# Editing a minibinder against N-alpha-acetyltransferase 40

The starting design was a minibinder of 75 residues, with three helices, set against N-alpha-acetyltransferase 40. Every structure, outcome and binding effect described here was predicted by computation, not measured.

Target sequence: MIVKKVNLRLSLASIDDLPFARELTRVNMRAYYAQYGLIWQPAAFDAEWPSRESYLIHRESCLIGFLGITVEKNYLYVRDIQLVEAYRGEGVGAWAMTRIAHMAAERRCERIRLKVFKSNPATALYRRLGYASVGEETALLWMERLVDER

Starting binder sequence: MTFEEWLKATGMTREEFRANPPELKAAFEKQIKSMEDQIKEHKELGLLTPEQEAMFQEQLRRQRETYVNLFEKPQ

The predicted pose of the binder on its target:
Amino acid sequence: MIVKKVNLRLSLASIDDLPFARELTRVNMRAYYAQYGLIWQPAAFDAEWPSRESYLIHRESCLIGFLGITVEKNYLYVRDIQLVEAYRGEGVGAWAMTRIAHMAAERRCERIRLKVFKSNPATALYRRLGYASVGEETALLWMERLVDER
Amino acid sequence: MTFEEWLKATGMTREEFRANPPELKAAFEKQIKSMEDQIKEHKELGLLTPEQEAMFQEQLRRQRETYVNLFEKPQ
């Protein structure tokens, strides 16, 4: 897929963006939860929102998704990357992961870690970006990458 | 789902759980409703095989049984 990166940007999200993030996550993830026999927990999502550093993703003036991270010592954890369906498959995910890697380097993190459903095609993207499997659960793959030094 | 995972999902601390029986009952009712709503949506969207539907119905049955045991049985 040819990546069209013109006019993509991040802006810091706030508590007022919680309803957007919750509903986008619910809709995007319900098929995975159904596939693995899991019940999604909206109260847990809401409870964790204030502790996450979250960013809205825009293409020009259009809100097309969000991402969320946390930083713990040497680790940056990618907690969410969610895109509106119409904008998937256009390289926005790869762009977002590049922004996250930049954030990790700026914060002098050693590693970036994420969990992803095993059936999610994003696993292939993460491997191309240098992530490797470091563990798993029944439905989830744990993936990790070293942060390139400056 | 473990009790600790459920407790986190409801947003309650252990102290709140133990000290507030009416809030506890409401939290269980909300969780059961959420499970019912999600299963209904999955079925309407055609996301479930018969095996997956059986898994969800068993999870719902277990949660309802826990509710009855905690709130509708004599001490």
């Amino acid at each position: 897929m040819i990546v069209k990166k013109v006019n993509l940007r991040l802006s810091l999200a706030s508590i007022d963006d919680l309803p957007f993030a919750r509903e986008l996550t619910r809709v995007n993830m319900r098929a995975y939860y159904a596939q693995y026999g899991l019940i999604w927990q909206p109260a847990a999502f809401d409870a964790e929102w204030p502790s996450r550093e979250s960013y809205l993703i825009h293409r020009e003036s259009c809100l097309i998704g969000f991402l969320g991270i946390t930083v713990e010592k040497n680790y940056l954890y990618v907690r969410d990357i969610q895109l509106v369906e119409a904008y998937r498959g256009e390289g926005v995910g790869a762009w977002a992961m590049t922004r996250i890697a930049h954030m990790a380097a700026e914060r002098r993190c050693e590693r970036i870690r994420l969990k992803v459903f095993k059936s999610n095609p994003a696993t292939a993207l993460y491997r191309r970006l240098g992530y490797a499997s470091v563990g798993e659960e029944t439905a989830l793959l744990w993936m990790e990458r070293l942060v390139d030094e400056r | 789902m473990t009790f600790e995972e459920w407790l986190k999902a409801t947003g309650m601390t252990r102290e709140e759980f133990r000290a507030n029986p009416p809030e506890l009952k409401a939290a269980f009712e909300k969780q059961i409703k959420s499970m019912e709503d999600q299963i209904k949506e999955h079925k309407e969207l055609g996301l479930l095989t018969p095996e997956q539907e059986a898994m969800f119905q068993e999870q719902l049955r277990r949660q309802r049984e826990t509710y009855v045991n905690l709130f509708e049985k004599p001490q």

Binder helix 2 lay along the target stretch from R26 to Q41. Binder E41 formed salt bridges with target R26 and R30, while binder H42, L45, L47 and L48 together covered target R30, A31 and A34. Along the target loop that follows, binder M35 rested on I39, and binder Q38 and Q31 hydrogen-bonded to the W40 backbone and to Q41, respectively.

From helix 3, binder F56 spread over target A34, G37, L38 and I39, and binder Q52 and Q59 hydrogen-bonded to the backbone of target Q35 and G37. Near the binder's N-terminus, M1, K8 and A9 reached target Q41, A44 and E48.

Each round changed the binder and compared it with the reference, the best design up to that point.

## Round 1: E41D

Shortening binder E41 to aspartate gave a design that ranked far lower. The glutamate in helix 2 had paired with target R26 and R30, and the variant could not be placed reliably on the target. Aspartate keeps the charge but is one carbon shorter, so it probably could not reach the arginines as well.

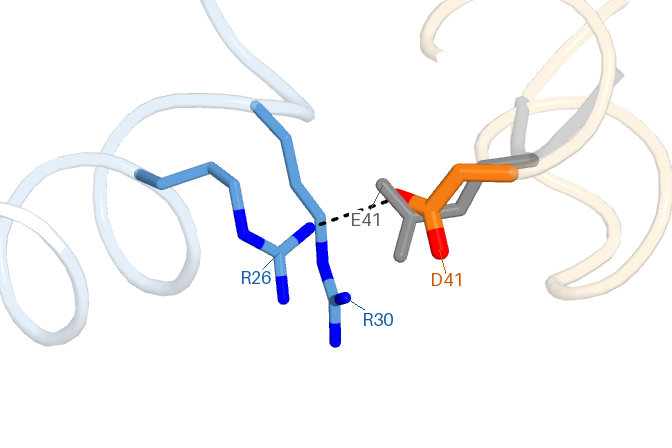
Binder E41D beside target R26 and R30, with the old side chain gray, the new one orange and target residues blue. Dashes in these pictures mark polar contacts in a single prediction; the text goes by what most predictions agree on, which may be fewer bonds.

## Round 2: L48Y

With L48Y, the binder ranked far below the reference. This leucine, in the loop between helices 2 and 3, had sat against target A34. The tyrosine variant had no dependable binding mode, perhaps because a large ring with a polar tip fitted poorly into a snug, nonpolar spot.

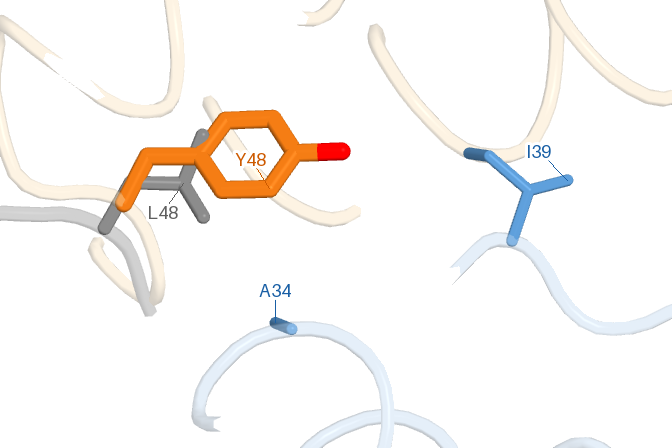
Binder L48Y with target A34 and I39.

## Round 3: A9I, Q38K, E41R and Q52E

The combination of A9I, Q38K, E41R and Q52E ranked far lower. Binder A9 had contacted target Q41 and A44, binder Q38 and Q52 had made hydrogen bonds to target backbone, and binder E41 had held the arginine pair. The variant's placement was uncertain. Putting a positive charge opposite target R26 and R30 plausibly hurt, but no one edit could be blamed.

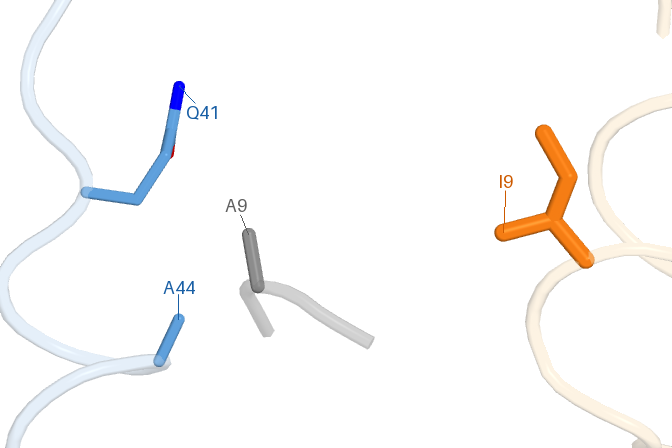
Binder A9I with target Q41 and A44, the variant overlaid on the earlier design's pose.

## Round 4: L45I

Exchanging binder L45 for isoleucine left the design ranked much lower. The leucine, late in helix 2, had leaned on target R30, and its replacement yielded no trustworthy complex. The two are equally large, so shape was the likely problem: isoleucine branches next to the backbone, which alters its reach and suits a helix less well.

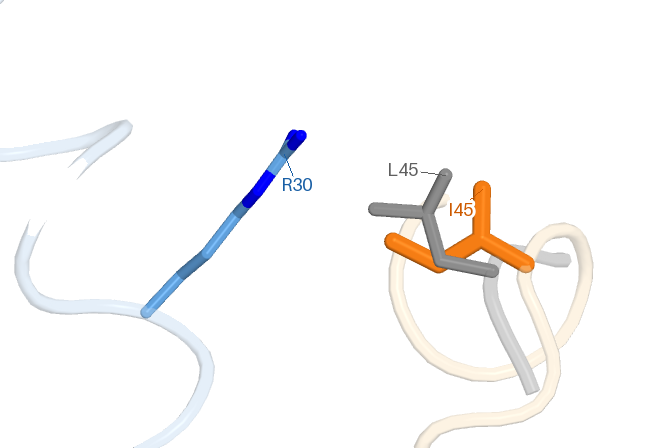
Binder L45I next to target R30.

## Round 5: M1R

M1R ranked about level with the reference and was not kept. The binder's first residue had touched target Q41, whereas the arginine found no lasting partner. The salt bridge from binder K8 to target E48 and the backbone hydrogen bond from binder A9 to target A44 also disappeared. Losing these at no evident cost suggested that this edge of the interface contributed little.

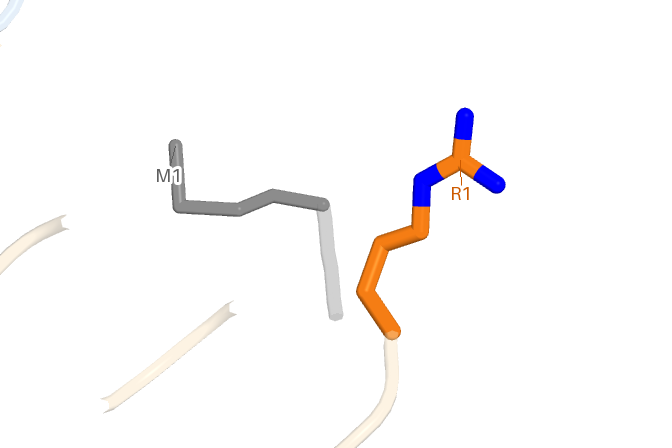
Binder M1R, with the old binder overlaid on the new pose and no target residue near enough to draw.

## Round 6: M35Q

The design carrying M35Q ranked far lower. Binder M35, in helix 2, had lain against target I39, and with glutamine the prediction settled on no convincing arrangement. Glutamine is similar in length but ends in a polar amide, probably a poor partner for isoleucine's hydrocarbon side chain.

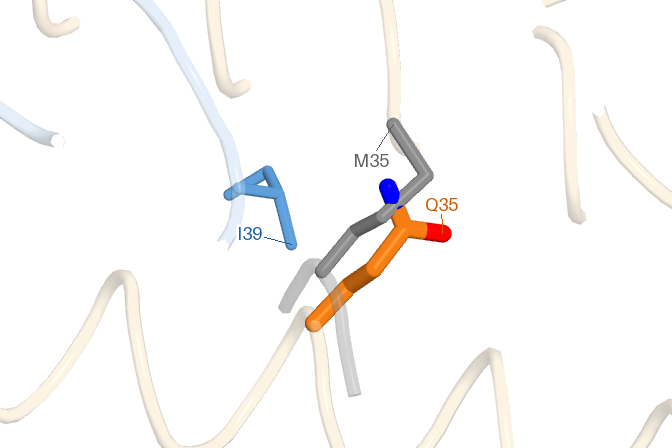
Binder M35Q facing target I39.

## Round 7: A26E

A26E made no appreciable difference to the ranking, and the reference stayed. Neither alanine nor glutamate at this helix 2 position held a contact with the target. The backbone hydrogen bond between binder A9 and target A44 dropped out again without an apparent penalty.

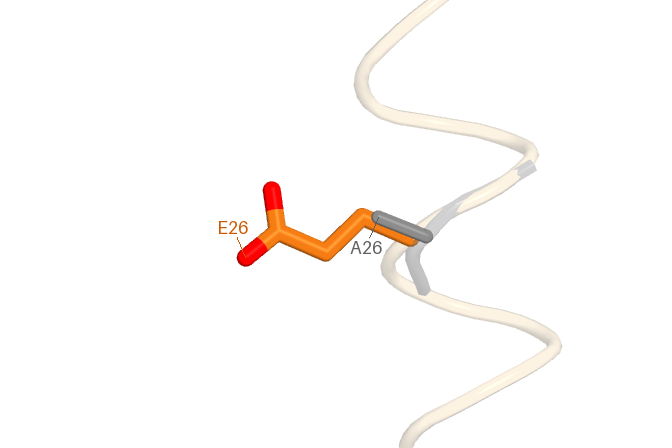
Binder A26E, with no target residue close enough to show.

## Round 8: E23K

Reversing the charge with E23K produced a design that ranked higher and became the reference. Binder position 23, early in helix 2, had no persistent target contact before or after, and the salt bridge between binder K8 and target E48 was lost. The contacts did not explain the gain.

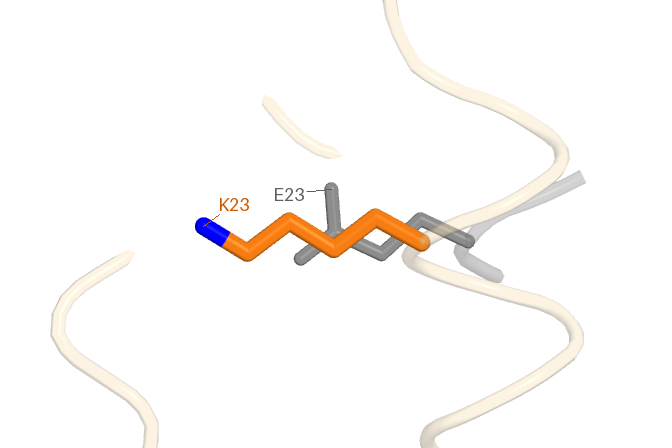
Binder E23K, with no target residue within drawing range.

## Round 9: S34Y, Q38A, E41M and Q59E

Made together on the E23K reference, S34Y, Q38A, E41M and Q59E ranked far lower. Binder S34 had only grazed target W40 and P42, but binder Q38 and Q59 had hydrogen-bonded to the backbone of target W40 and G37, and binder E41 had supplied the salt bridges. No reliable complex emerged. Alanine's side chain cannot hydrogen-bond and methionine has no charge, so several anchors probably went at once, with their separate costs unknown.

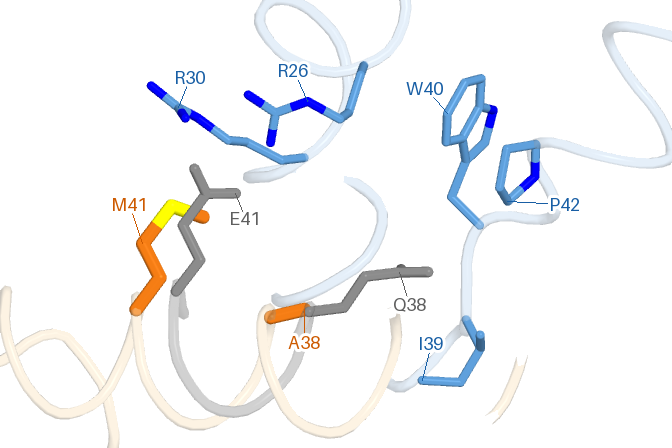
Binder Q38A and E41M with target R26, R30, I39, W40 and P42, the variant overlaid on the earlier design's pose.

## Round 10: E41D

Tried on the reference containing K23, E41D again ranked far lower. A design with glutamate bridging to target R26 and R30 gave way to one that could not be docked with any certainty. The repeat supported the inference that this site needed length as well as negative charge.

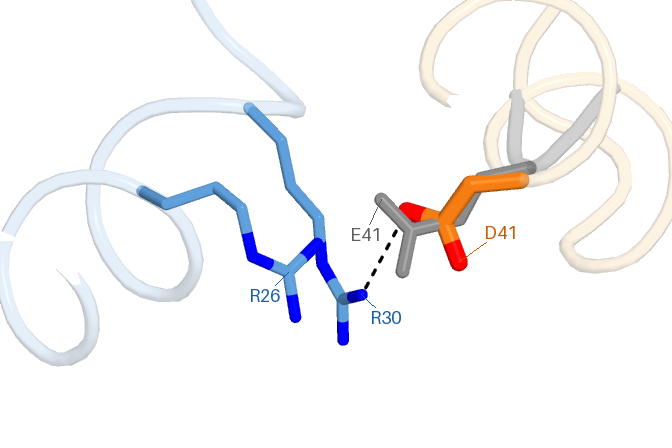
Binder E41D alongside target R26 and R30.

## Round 11: H42F

Phenylalanine in place of binder H42 ranked higher, and H42F was carried forward. The histidine in helix 2 had rested on target R30 and A34, and the new ring kept both while also reaching target Y33. Elsewhere, binder Q38 gained contact with target I39, and binder A9 with target A43. A slightly larger, nonpolar ring probably suited a surface made of alanine, tyrosine and the hydrocarbon stem of arginine.

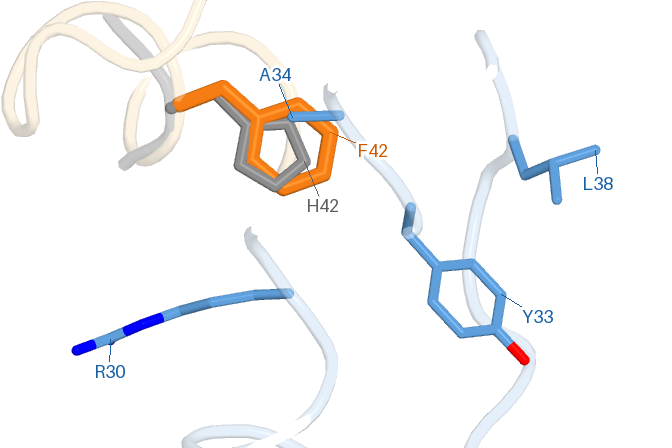
Binder H42F among target R30, Y33, A34 and L38.

## Round 12: Q52E

On its own, Q52E ranked far below the new reference. Binder Q52, in helix 3, had hydrogen-bonded to the backbone of target Q35, and the variant's position on the target was unresolved. Glutamine can donate a hydrogen bond to a backbone carbonyl, while charged glutamate cannot. Losing that ability, or bringing a charge into the interface, could account for the drop.

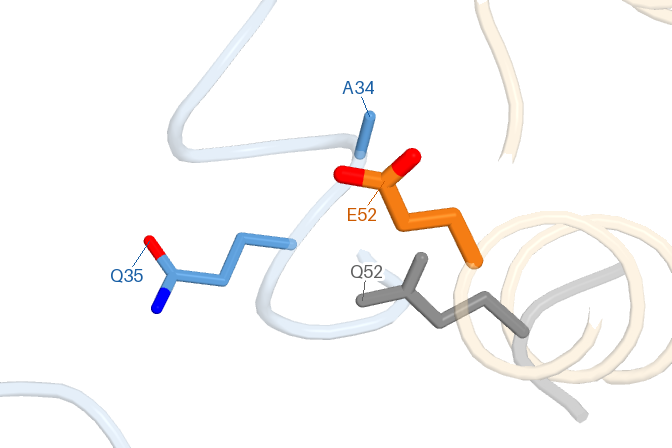
Binder Q52E near target A34 and Q35, the variant overlaid on the earlier design's pose.

## Round 13: F3L, Q31R, F56V and Q63M

The set F3L, Q31R, F56V and Q63M ranked higher, and all four edits entered the reference. Binder Q31 had by then been only brushing target I39 and Q41. The longer arginine, rich in hydrogen-bond donors, bonded to the backbone of target I39 and W40 and lay against Q41. In helix 3, the smaller V56 kept target G37 and I39 but gave up A34 and L38. Binder positions 3 and 63 had no sustained target contact in either form.

Binder I39 and Q59 also came against target I39, and binder Q52 against target Q35, while binder M1 lost target Q41 and binder A9 lost target A43 and A44. A closer fit around the target loop may have driven the gain, but no edit was tested alone.

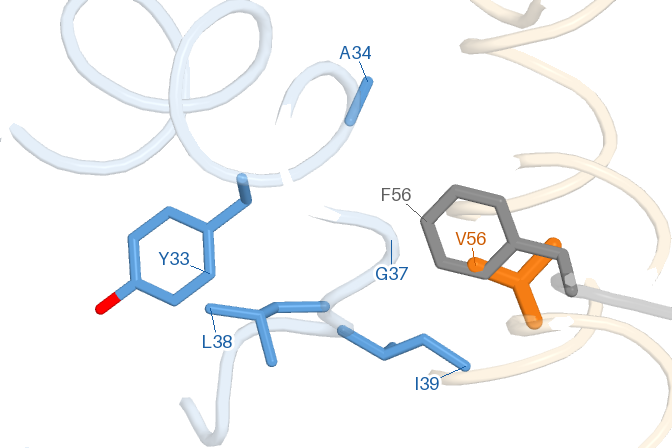
Binder F56V with target Y33, A34, G37, L38 and I39.

## Round 14: T10F, G11I, R31W and L45D

Introducing T10F, G11I, R31W and L45D gave a design that ranked much lower. Binder W31 lay against target W40 and Q41 but lacked the arginine's backbone hydrogen bonds. Binder D45 traded leucine's packing against target R30 for a salt bridge to it. Meanwhile, binder E41 and L47 lost their packing against R30, and L47 also left target A31.

Around the end of helix 1, binder F10 lost threonine's faint touch on target A43, and I11 settled on target A47, which glycine had only skimmed. The new contacts apparently did not make up for the lost ones, though the edits could not be judged separately.

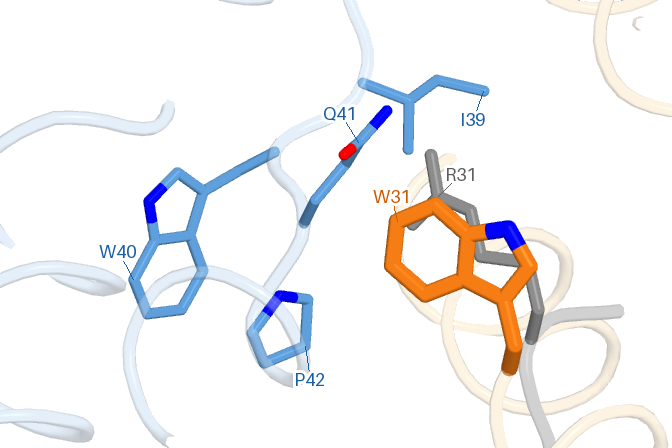
Binder R31W with target I39, W40, Q41 and P42.

## Round 15: D37E

With D37E the ranking was essentially unchanged, so the edit was set aside. Neither acid at this helix 2 position engaged the target consistently. The one-carbon difference that had mattered greatly at binder position 41 seemed unimportant without a partner to reach.

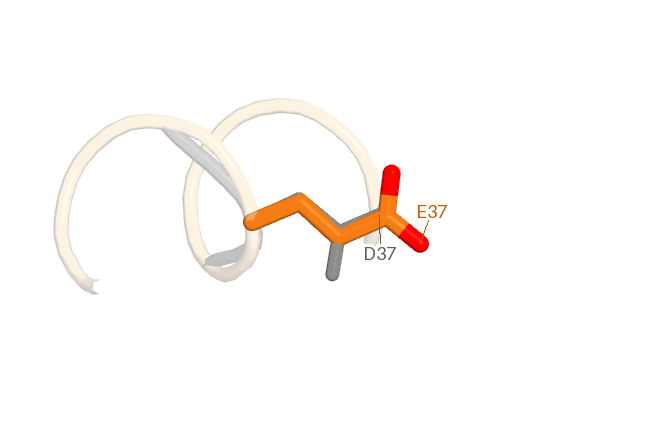
Binder D37E, with no target residue near enough to appear.

## Round 16: A26E

A26E, repeated on the current reference, ranked about the same and was not adopted. Binder position 26 again made no regular target contact with either side chain, consistent with a tolerant site outside the interface.

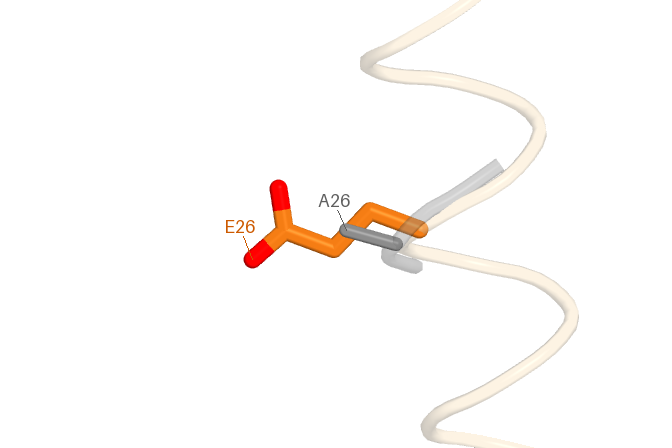
Binder A26E, without any target residue close enough to draw.

## Round 17: P21F

Replacing binder P21 with phenylalanine ranked higher, making this design the reference. Neither residue stayed in contact with the target, so the contacts offered no explanation. Removing proline's backbone constraint near the start of helix 2 may have changed the binder's own structure, but that was untested.

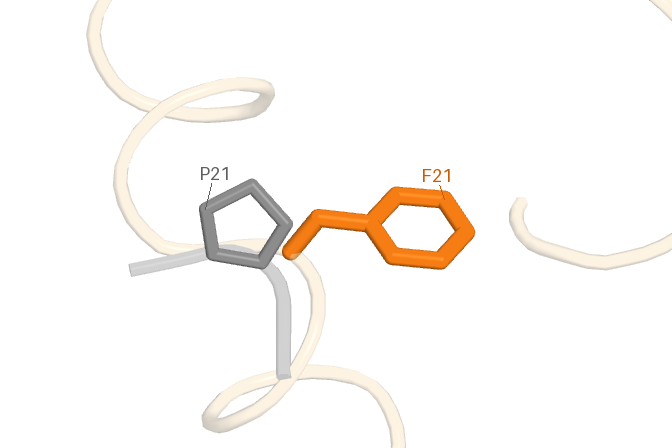
Binder P21F, with no target residue close enough to include.

## The final design

The design from round 17 was the best overall, carrying F3L, P21F, E23K, Q31R, H42F, F56V and Q63M. It ranked far higher than the start, and its interface was predicted with confidence.

Final binder sequence: MTLEEWLKATGMTREEFRANFPKLKAAFEKRIKSMEDQIKEFKELGLLTPEQEAMVQEQLRRMRETYVNLFEKPQ

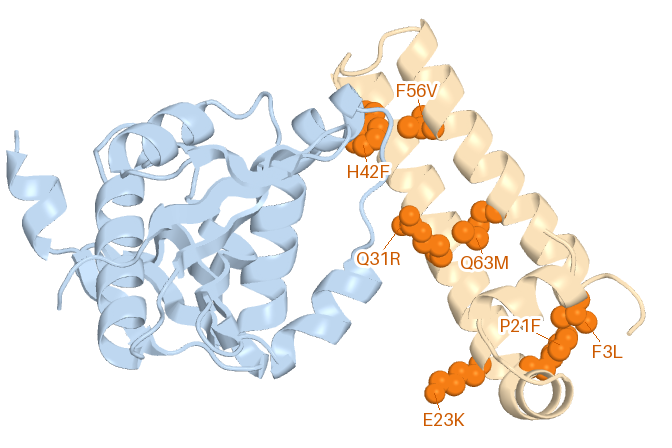
The whole final complex, with the target pale blue, the binder pale orange and side chains that differ from the start as orange spheres.

## What this target wants from a binder

At the target's helical patch, the predictions favor a long acidic side chain, binder E41, opposite R26 and R30. Beside it they favor nonpolar cover for target R30, A31 and A34, supplied by binder F42, L45, L47 and L48. Phenylalanine is preferred to histidine at position 42.

Along the adjoining loop, they favor nonpolar packing on target G37 and I39, provided by binder M35, I39, M55 and V56. The final design also uses polar side chains to hydrogen-bond to target backbone: binder R31 to I39 and W40, Q38 to W40, Q52 to Q35, and Q59 to G37. Of these residues, M35 and Q52 have support from single edits, while R31 and V56 succeeded only within a group.

The predictions argue against shortening binder E41, making M35 polar, making Q52 acidic, or replacing L45 with isoleucine or L48 with tyrosine. The binder's N-terminal contacts appear dispensable, and the gains at positions 21 and 23 remain unexplained. At the core of this interface, even conservative changes of length, shape or polarity carried a large predicted cost.